Variants of a minibinder against an archaeal ArnR1-like winged helix-turn-helix protein

The target is an ArnR1-like winged helix-turn-helix domain-containing protein from Archaea, and the sequence used here may be a single domain of it. Its site is a surface of helices and loops that mixes positively charged side chains with aromatic rings.

Target sequence: MLNNYSDEEIKADIMYKLMRRGCWGAKYLPLESLVYWLSKKIKKNGKRIRKLIKELIKEGYLLAHKGGKTISLNPSLSNEIIKYIERIIG

Starting minibinder, 69 residues: SKEALKLHKMFDALEPLSPRQRIKGLAKILVKVKKSFASGKLDEDNANHFMGEVAEARREAEEEIAAAQ

The predicted pose of the binder on its target:
């Protein structure tokens, strides 16, 4: 049951990791490192994690840079991102 | 990148160690990050990321030592 993460929980974890590292706007975090970290935490699903990152980009919560090799949080949606994380993680 | 994966595995190897041993291992990882960046094996975004990971992990280990008093 440790691996029964909802899509919303994974999305919140993605954004929270970026937030803890201060990765807003032009301060980037490498995509592959984020995928590695979360795959270890939830012990599954690099494919699912990548899909959810793409959804967050499409929804406007994340910005993709350098041809998608790095990502950051969208500062224009900072209040929405904080509320999302608080609702899911607390 | 192959160098980034190697660094991730070096971090993983520290997980079962005592906090004092983890701090020693983190110092070695930091040297590797700087050497890999200087030689061109590791780009700036990854180097910055792994330096941030070292700092975070060192802080966690130091907190464990302090809490054990």
């Amino acid at each position: 049951m440790l691996n029964n993460y909802s899509d919303e929980e994974i999305k919140a974890d993605i954004m929270y990791k970026l937030m803890r590292r201060g990765c807003w706007g032009a301060k980037y975090l490498p995509l592959e490192s984020l995928v590695y970290w979360l795959s270890k935490k939830i012990k599954k699903n690099g494919k699912r994690i990548r899909k959810l990152i793409k959804e967050l980009i499409k929804e406007g919560y994340l910005l993709a840079h350098k041809g998608g090799k790095t990502i950051s949080l969208n500062p224009s949606l900072s209040n929405e991102i904080i509320k999302y994380i608080e609702r899911i993680i607390g | 990148s192959k160098e980034a994966l190697k660094l991730h595995k070096m971090f993983d190897a520290l997980e079962p160690l005592s906090p004092r041993q983890r701090i020693k291992g983190l110092a070695k990882i930091l040297v590797k990050v700087k050497k890999s960046f200087a030689s061109g094996k590791l780009d700036e975004d990854n180097a910055n990321h792994f330096m941030g990971e070292v700092a975070e992990a060192r802080r966690e280990a130091e907190e464990e030592i302090a809490a054990a008093q």

In the starting design, the binder's helix 1 lies against target S33, Y36 and K40, while its helix 3 runs from target K66 and T70 past L29 and P30 to K17 and R21. All structures and outcomes here are computed rather than measured, with predicted binding judged by how a model scores the interface.

Trial 1 makes the mutation A57R in binder helix 3, where the alanine has no lasting contact with the target. The variant is superior to the start by the score, and R57 is carried forward. The arginine sits near the like charge of target R21, which hardly explains a gain. The benefit may be indirect: binder H8 and H49 now rest against target W37, and H49 hydrogen bonds to target S33 in place of R21.

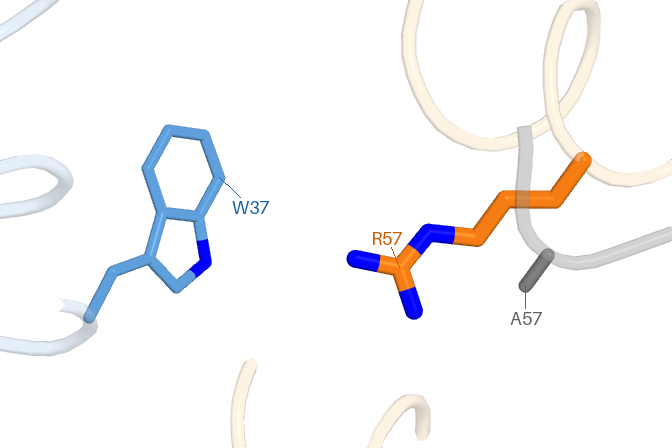
A57R beside target W37, with the old side chain in gray, the new one in orange and the target in blue. Throughout, dashed lines are the polar contacts of just the one model drawn; the text counts only contacts that most of the models share.

Trial 2 adds E63A, replacing a helix 3 glutamate that does not engage the target. By the score this is superior, and the double mutant becomes the best design so far. A63 makes no regular contact either. Binder H49 switches its hydrogen bonding back to target R21, but the contacts offer no clear cause for the improvement.

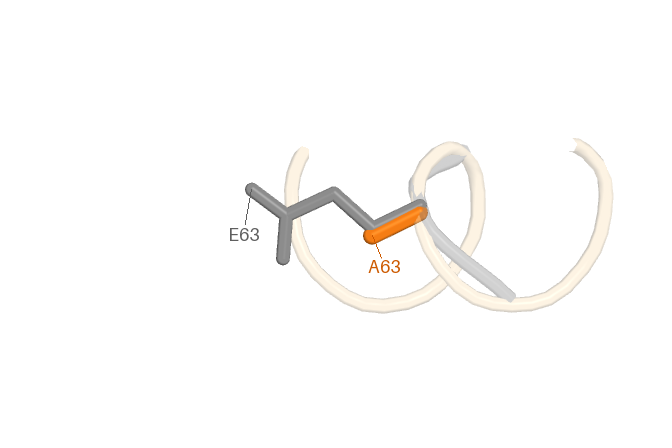
E63A with the old binder laid onto the new pose, and no target residue near enough to draw.

Trial 3 tests D45N on a helix 3 aspartate that forms a salt bridge with target K66 and lies against T70. The result is far inferior by the score. N45 only grazes those two residues. Asparagine has nearly the shape of aspartate without its charge, so the missing salt bridge is a likely contributor.

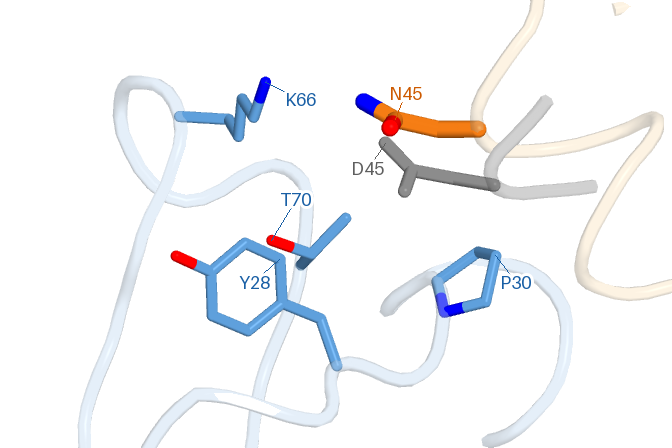
D45N with target Y28, P30, K66 and T70.

In trial 4, H8L replaces a helix 1 histidine that hydrogen bonds to target S33 and sits against S33 and Y36. The score rates it far inferior. Leucine touches target S33, Y36 and W37, and binder F11 reaches W37 too, but the hydrogen bond is gone, as is a salt bridge from binder E15 to target K40. Extra nonpolar contact apparently cannot replace these polar links.

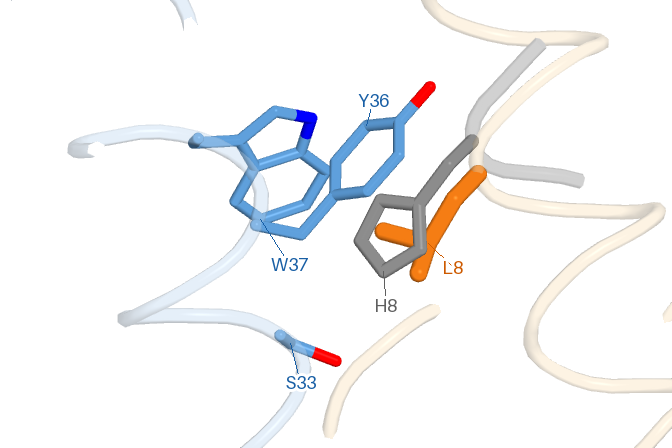
H8L with target S33, Y36 and W37.

Trial 5, H8V, puts valine in place of the same histidine beside target S33 and Y36. It too is far inferior by the score. V8 keeps only the Y36 contact, and binder D12 stops leaning on that ring. Both substitutions remove the hydrogen bond to S33, which suggests that this bond matters.

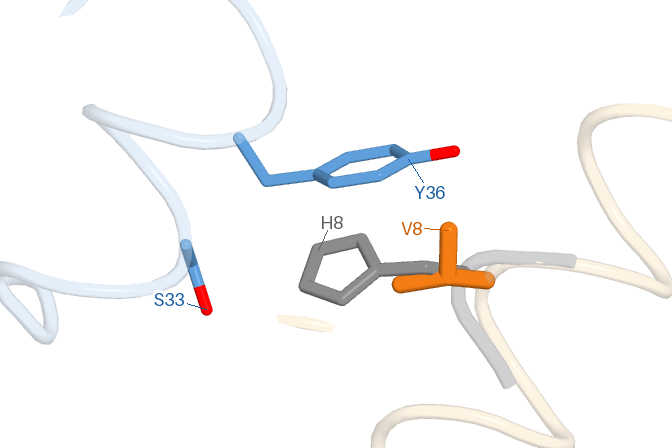
H8V with target S33 and Y36.

Trial 6, E53D, shortens a helix 3 glutamate that forms salt bridges with target K17 and R21. By the score, the variant is far inferior. D53 still pairs with both, so the contacts do not explain the drop, though the shorter side chain may meet its partners with poorer geometry.

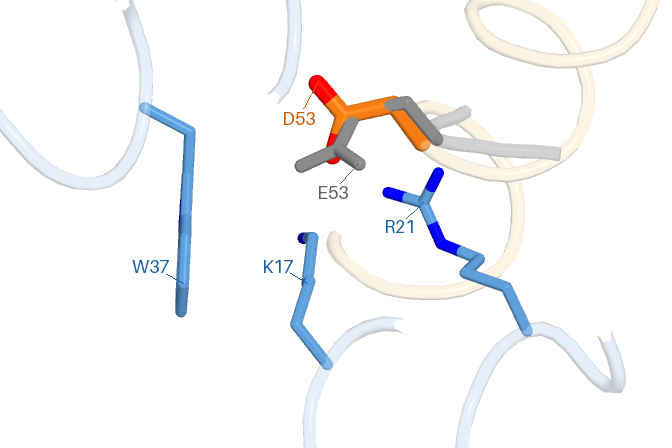
E53D with target K17, R21 and W37.

Trial 7 makes E56F one turn along helix 3, where the glutamate forms salt bridges with target K17 and R20. This is far superior by the score, and F56 joins R57 and A63 in the best design so far. The ring lies against target R20 and R21, probably because an aromatic face suits arginine's long chain and flat, positive tip. Elsewhere, binder H8 and H49 settle against target W37, H49 again hydrogen bonds to target S33 instead of R21, and binder E53 lets go of target K17.

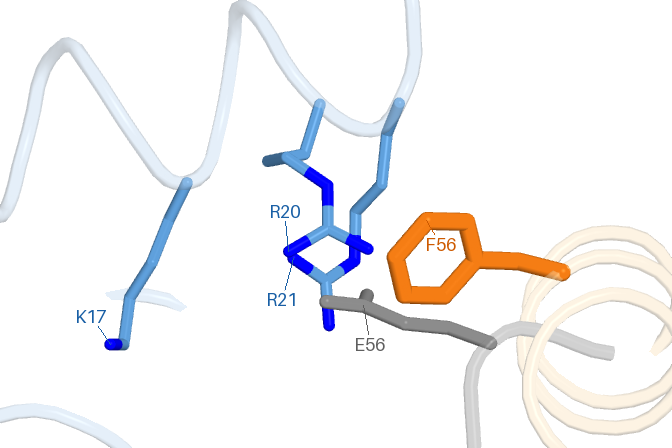
E56F with target K17, R20 and R21.

Trial 8 tests H49E on the helix 3 histidine that nestles among target L29, P30, S33 and W37 and hydrogen bonds to S33. The mutant is far inferior by the score. Glutamate keeps those neighbors and gains a salt bridge and a backbone hydrogen bond with target R21, but gives up the bond to S33. Target R20 also changes partners, from binder E60 to E53. The loss may reflect this rearrangement, or the cost of placing a charge in snug, largely nonpolar surroundings.

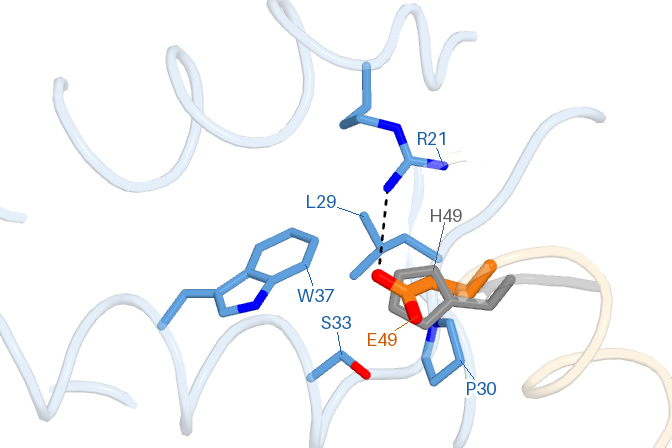
H49E with target R21, L29, P30, S33 and W37.

In trial 9, F56V exchanges the ring resting on target R20 and R21 for a small branched side chain. The score places it far below the best design so far. Valine holds no contact with the target, so the position seems to need reach or a flat face as well as nonpolar character.

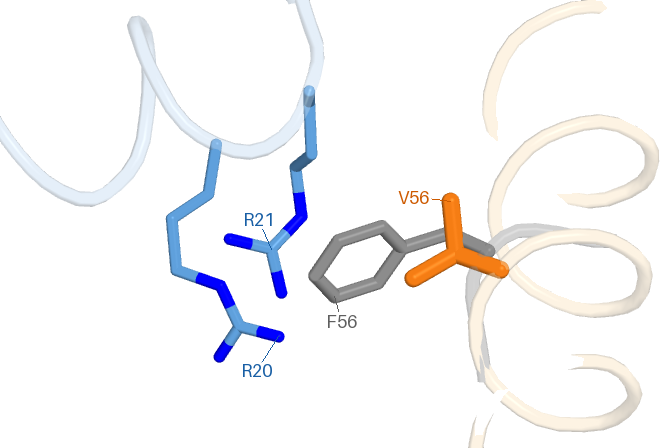
F56V with target R20 and R21.

Trial 10, K9F, changes a helix 1 lysine that just brushes target Y36. The two designs are about level by the score, and K9 stays. F9 does sit against Y36, but more contact with this tyrosine appears to add little.

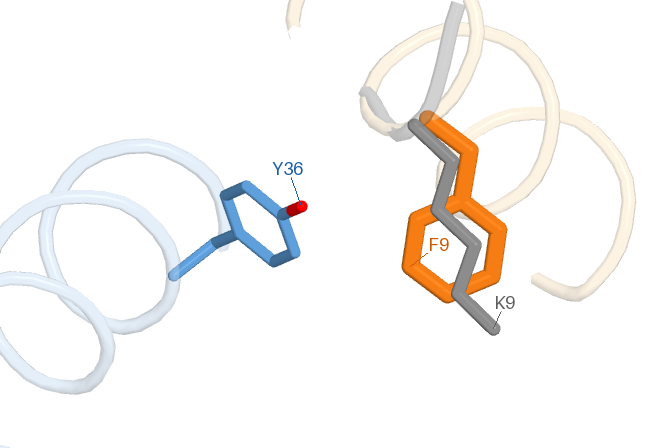
K9F with target Y36.

Trial 11 introduces N46D in helix 3, where the asparagine lightly touches target P30. The score is essentially unchanged, and the mutation is not kept. D46 makes the same faint contact, and its charge seems to find no partner.

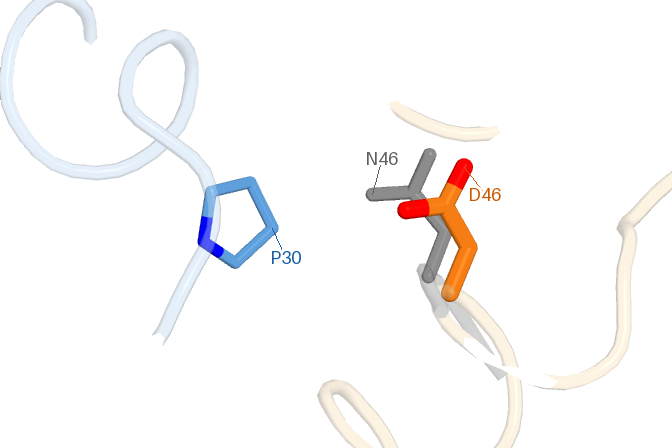
N46D with target P30.

Trial 12, E53R, reverses the charge of the glutamate that now pairs with target R21 and lies against W37. It is far inferior by the score, and the binder can no longer be placed on the target with confidence. Repulsion from R21 is plausible, although there is no reliable structure to show it.

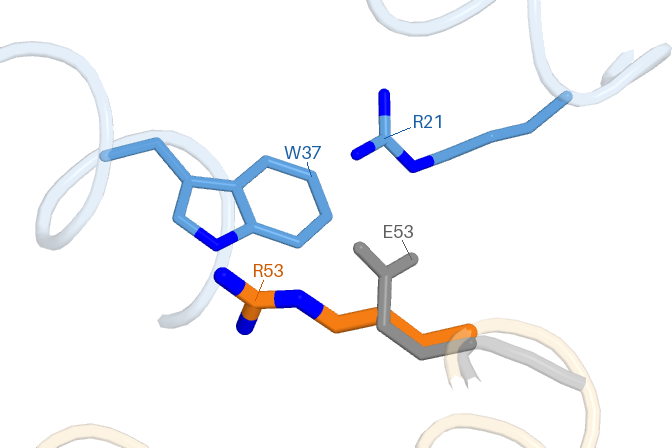
E53R laid onto the earlier design's pose, with target R21 and W37.

In trial 13, L5F enlarges a helix 1 leucine that rests on target Y36. The variant is comparable by the score, so L5 remains. Phenylalanine makes the same contact, suggesting that either nonpolar side chain serves here.

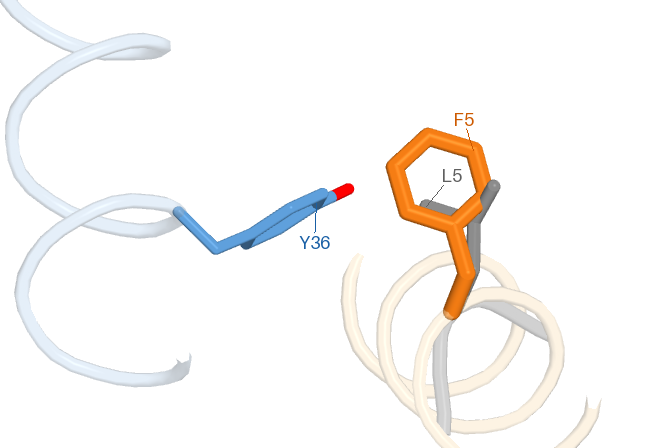
L5F with target Y36.

Trial 14, E53L, substitutes leucine for the glutamate between target R21 and W37. By the score it is far inferior, and the predicted placement of the binder is unreliable. Leucine could in principle lie against tryptophan but cannot form a salt bridge with arginine, which points to a need for the acid group.

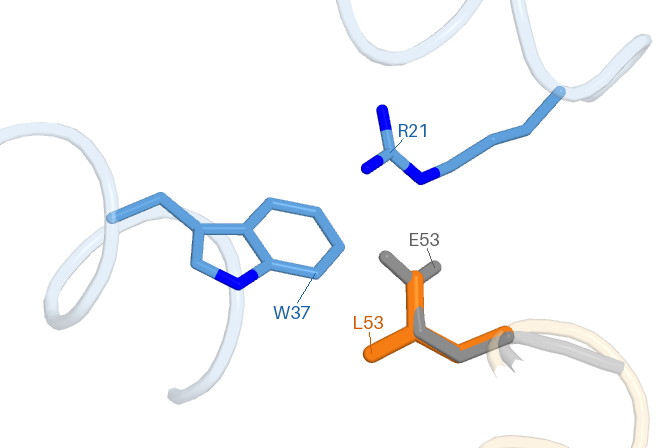
E53L laid onto the earlier design's pose, with target R21 and W37.

Trial 15 tries K9M at the lysine that skims target Y36. The score shows no real difference, and lysine is retained. Methionine also makes only glancing contact with Y36, consistent with a tolerant position at the rim of the interface.

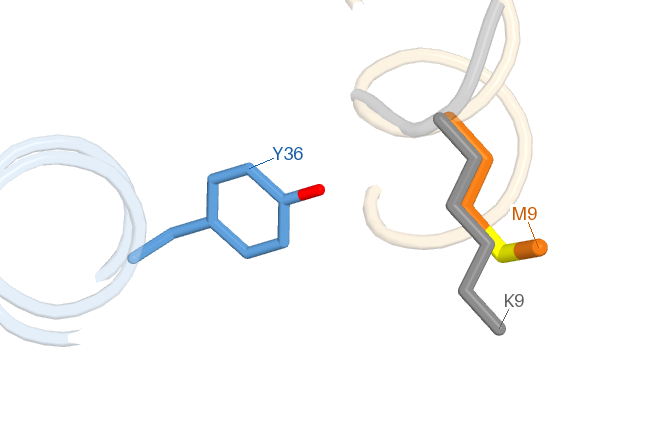
K9M with target Y36.

Trial 16 makes D12M in helix 1, where the aspartate hydrogen bonds to target Y36, forms a salt bridge with K40 and lies close against both. The result is far inferior by the score, and no trustworthy arrangement of the complex emerges. The likely cause is that methionine can reproduce neither polar interaction.

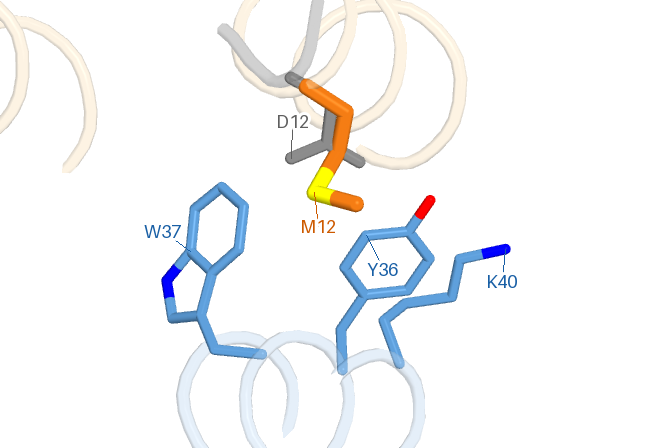
D12M with target Y36, W37 and K40.

Trial 17, D12L, replaces that same partner of target Y36 and K40 with a nonpolar residue closer to it in shape. This variant is also far inferior by the score. The binder is modelled in a different position, with L12 against target W24, which suggests that the aspartate's polar bonds help hold helix 1 in place.

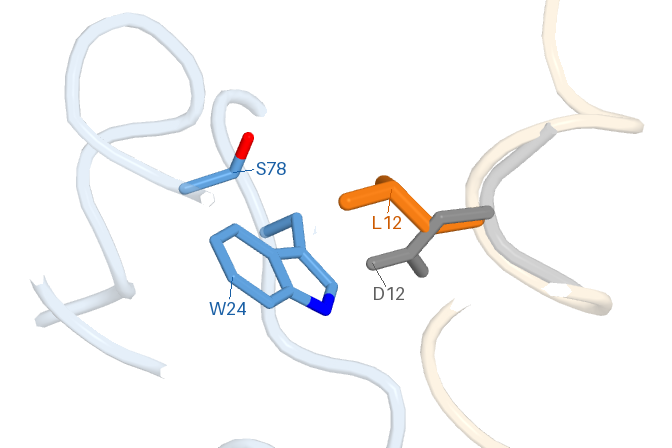
D12L with target W24 and S78, the old binder laid onto the new pose.

Trial 18, D45K, reverses the charge of the aspartate that lies against target K66 in a salt bridge. It is inferior by the score. K45 faces the like charge of K66, and binder H49 loses its close fit with target S33 and W37. Losing the salt bridge probably hurts both D45 variants, but the contacts do not explain why asparagine, tested in an earlier design, costs more than lysine.

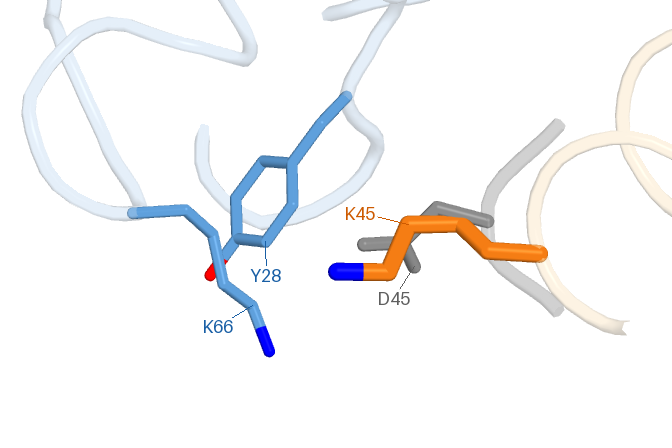
D45K with target Y28 and K66.

The best design overall carries A57R, E63A and E56F. It is far superior to the start by the score, and its interface is predicted with confidence.

Final sequence: SKEALKLHKMFDALEPLSPRQRIKGLAKILVKVKKSFASGKLDEDNANHFMGEVAFRRREAEAEIAAAQ

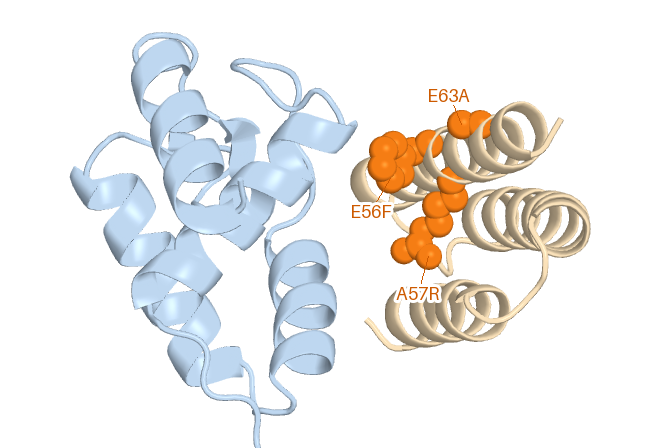
The whole final complex, with the target in pale blue, the binder in pale orange and the side chains that differ from the start as orange spheres.

Against this target, the predictions favor a binder with histidines at positions 8 and 49, both hydrogen bonded to target S33 and resting on W37, and acids around them to meet the target's positive charges. Binder D12 pairs with target K40 and Y36, D45 with target K66, and E53, at full glutamate length, with target R21. Binder E15 and E60 add salt bridges to target K40 and R20 respectively, though neither is tested directly. At binder position 56, a phenylalanine against target R20 and R21 is strongly favored over glutamate or valine. Binder R57 and A63 help for reasons that remain unclear, while positions 5, 9 and 46 tolerate the changes tried.

The predictions argue against aliphatic side chains at binder positions 8, 12 and 53, aspartate or arginine at 53, glutamate at 49, and removing or reversing the charge at 45.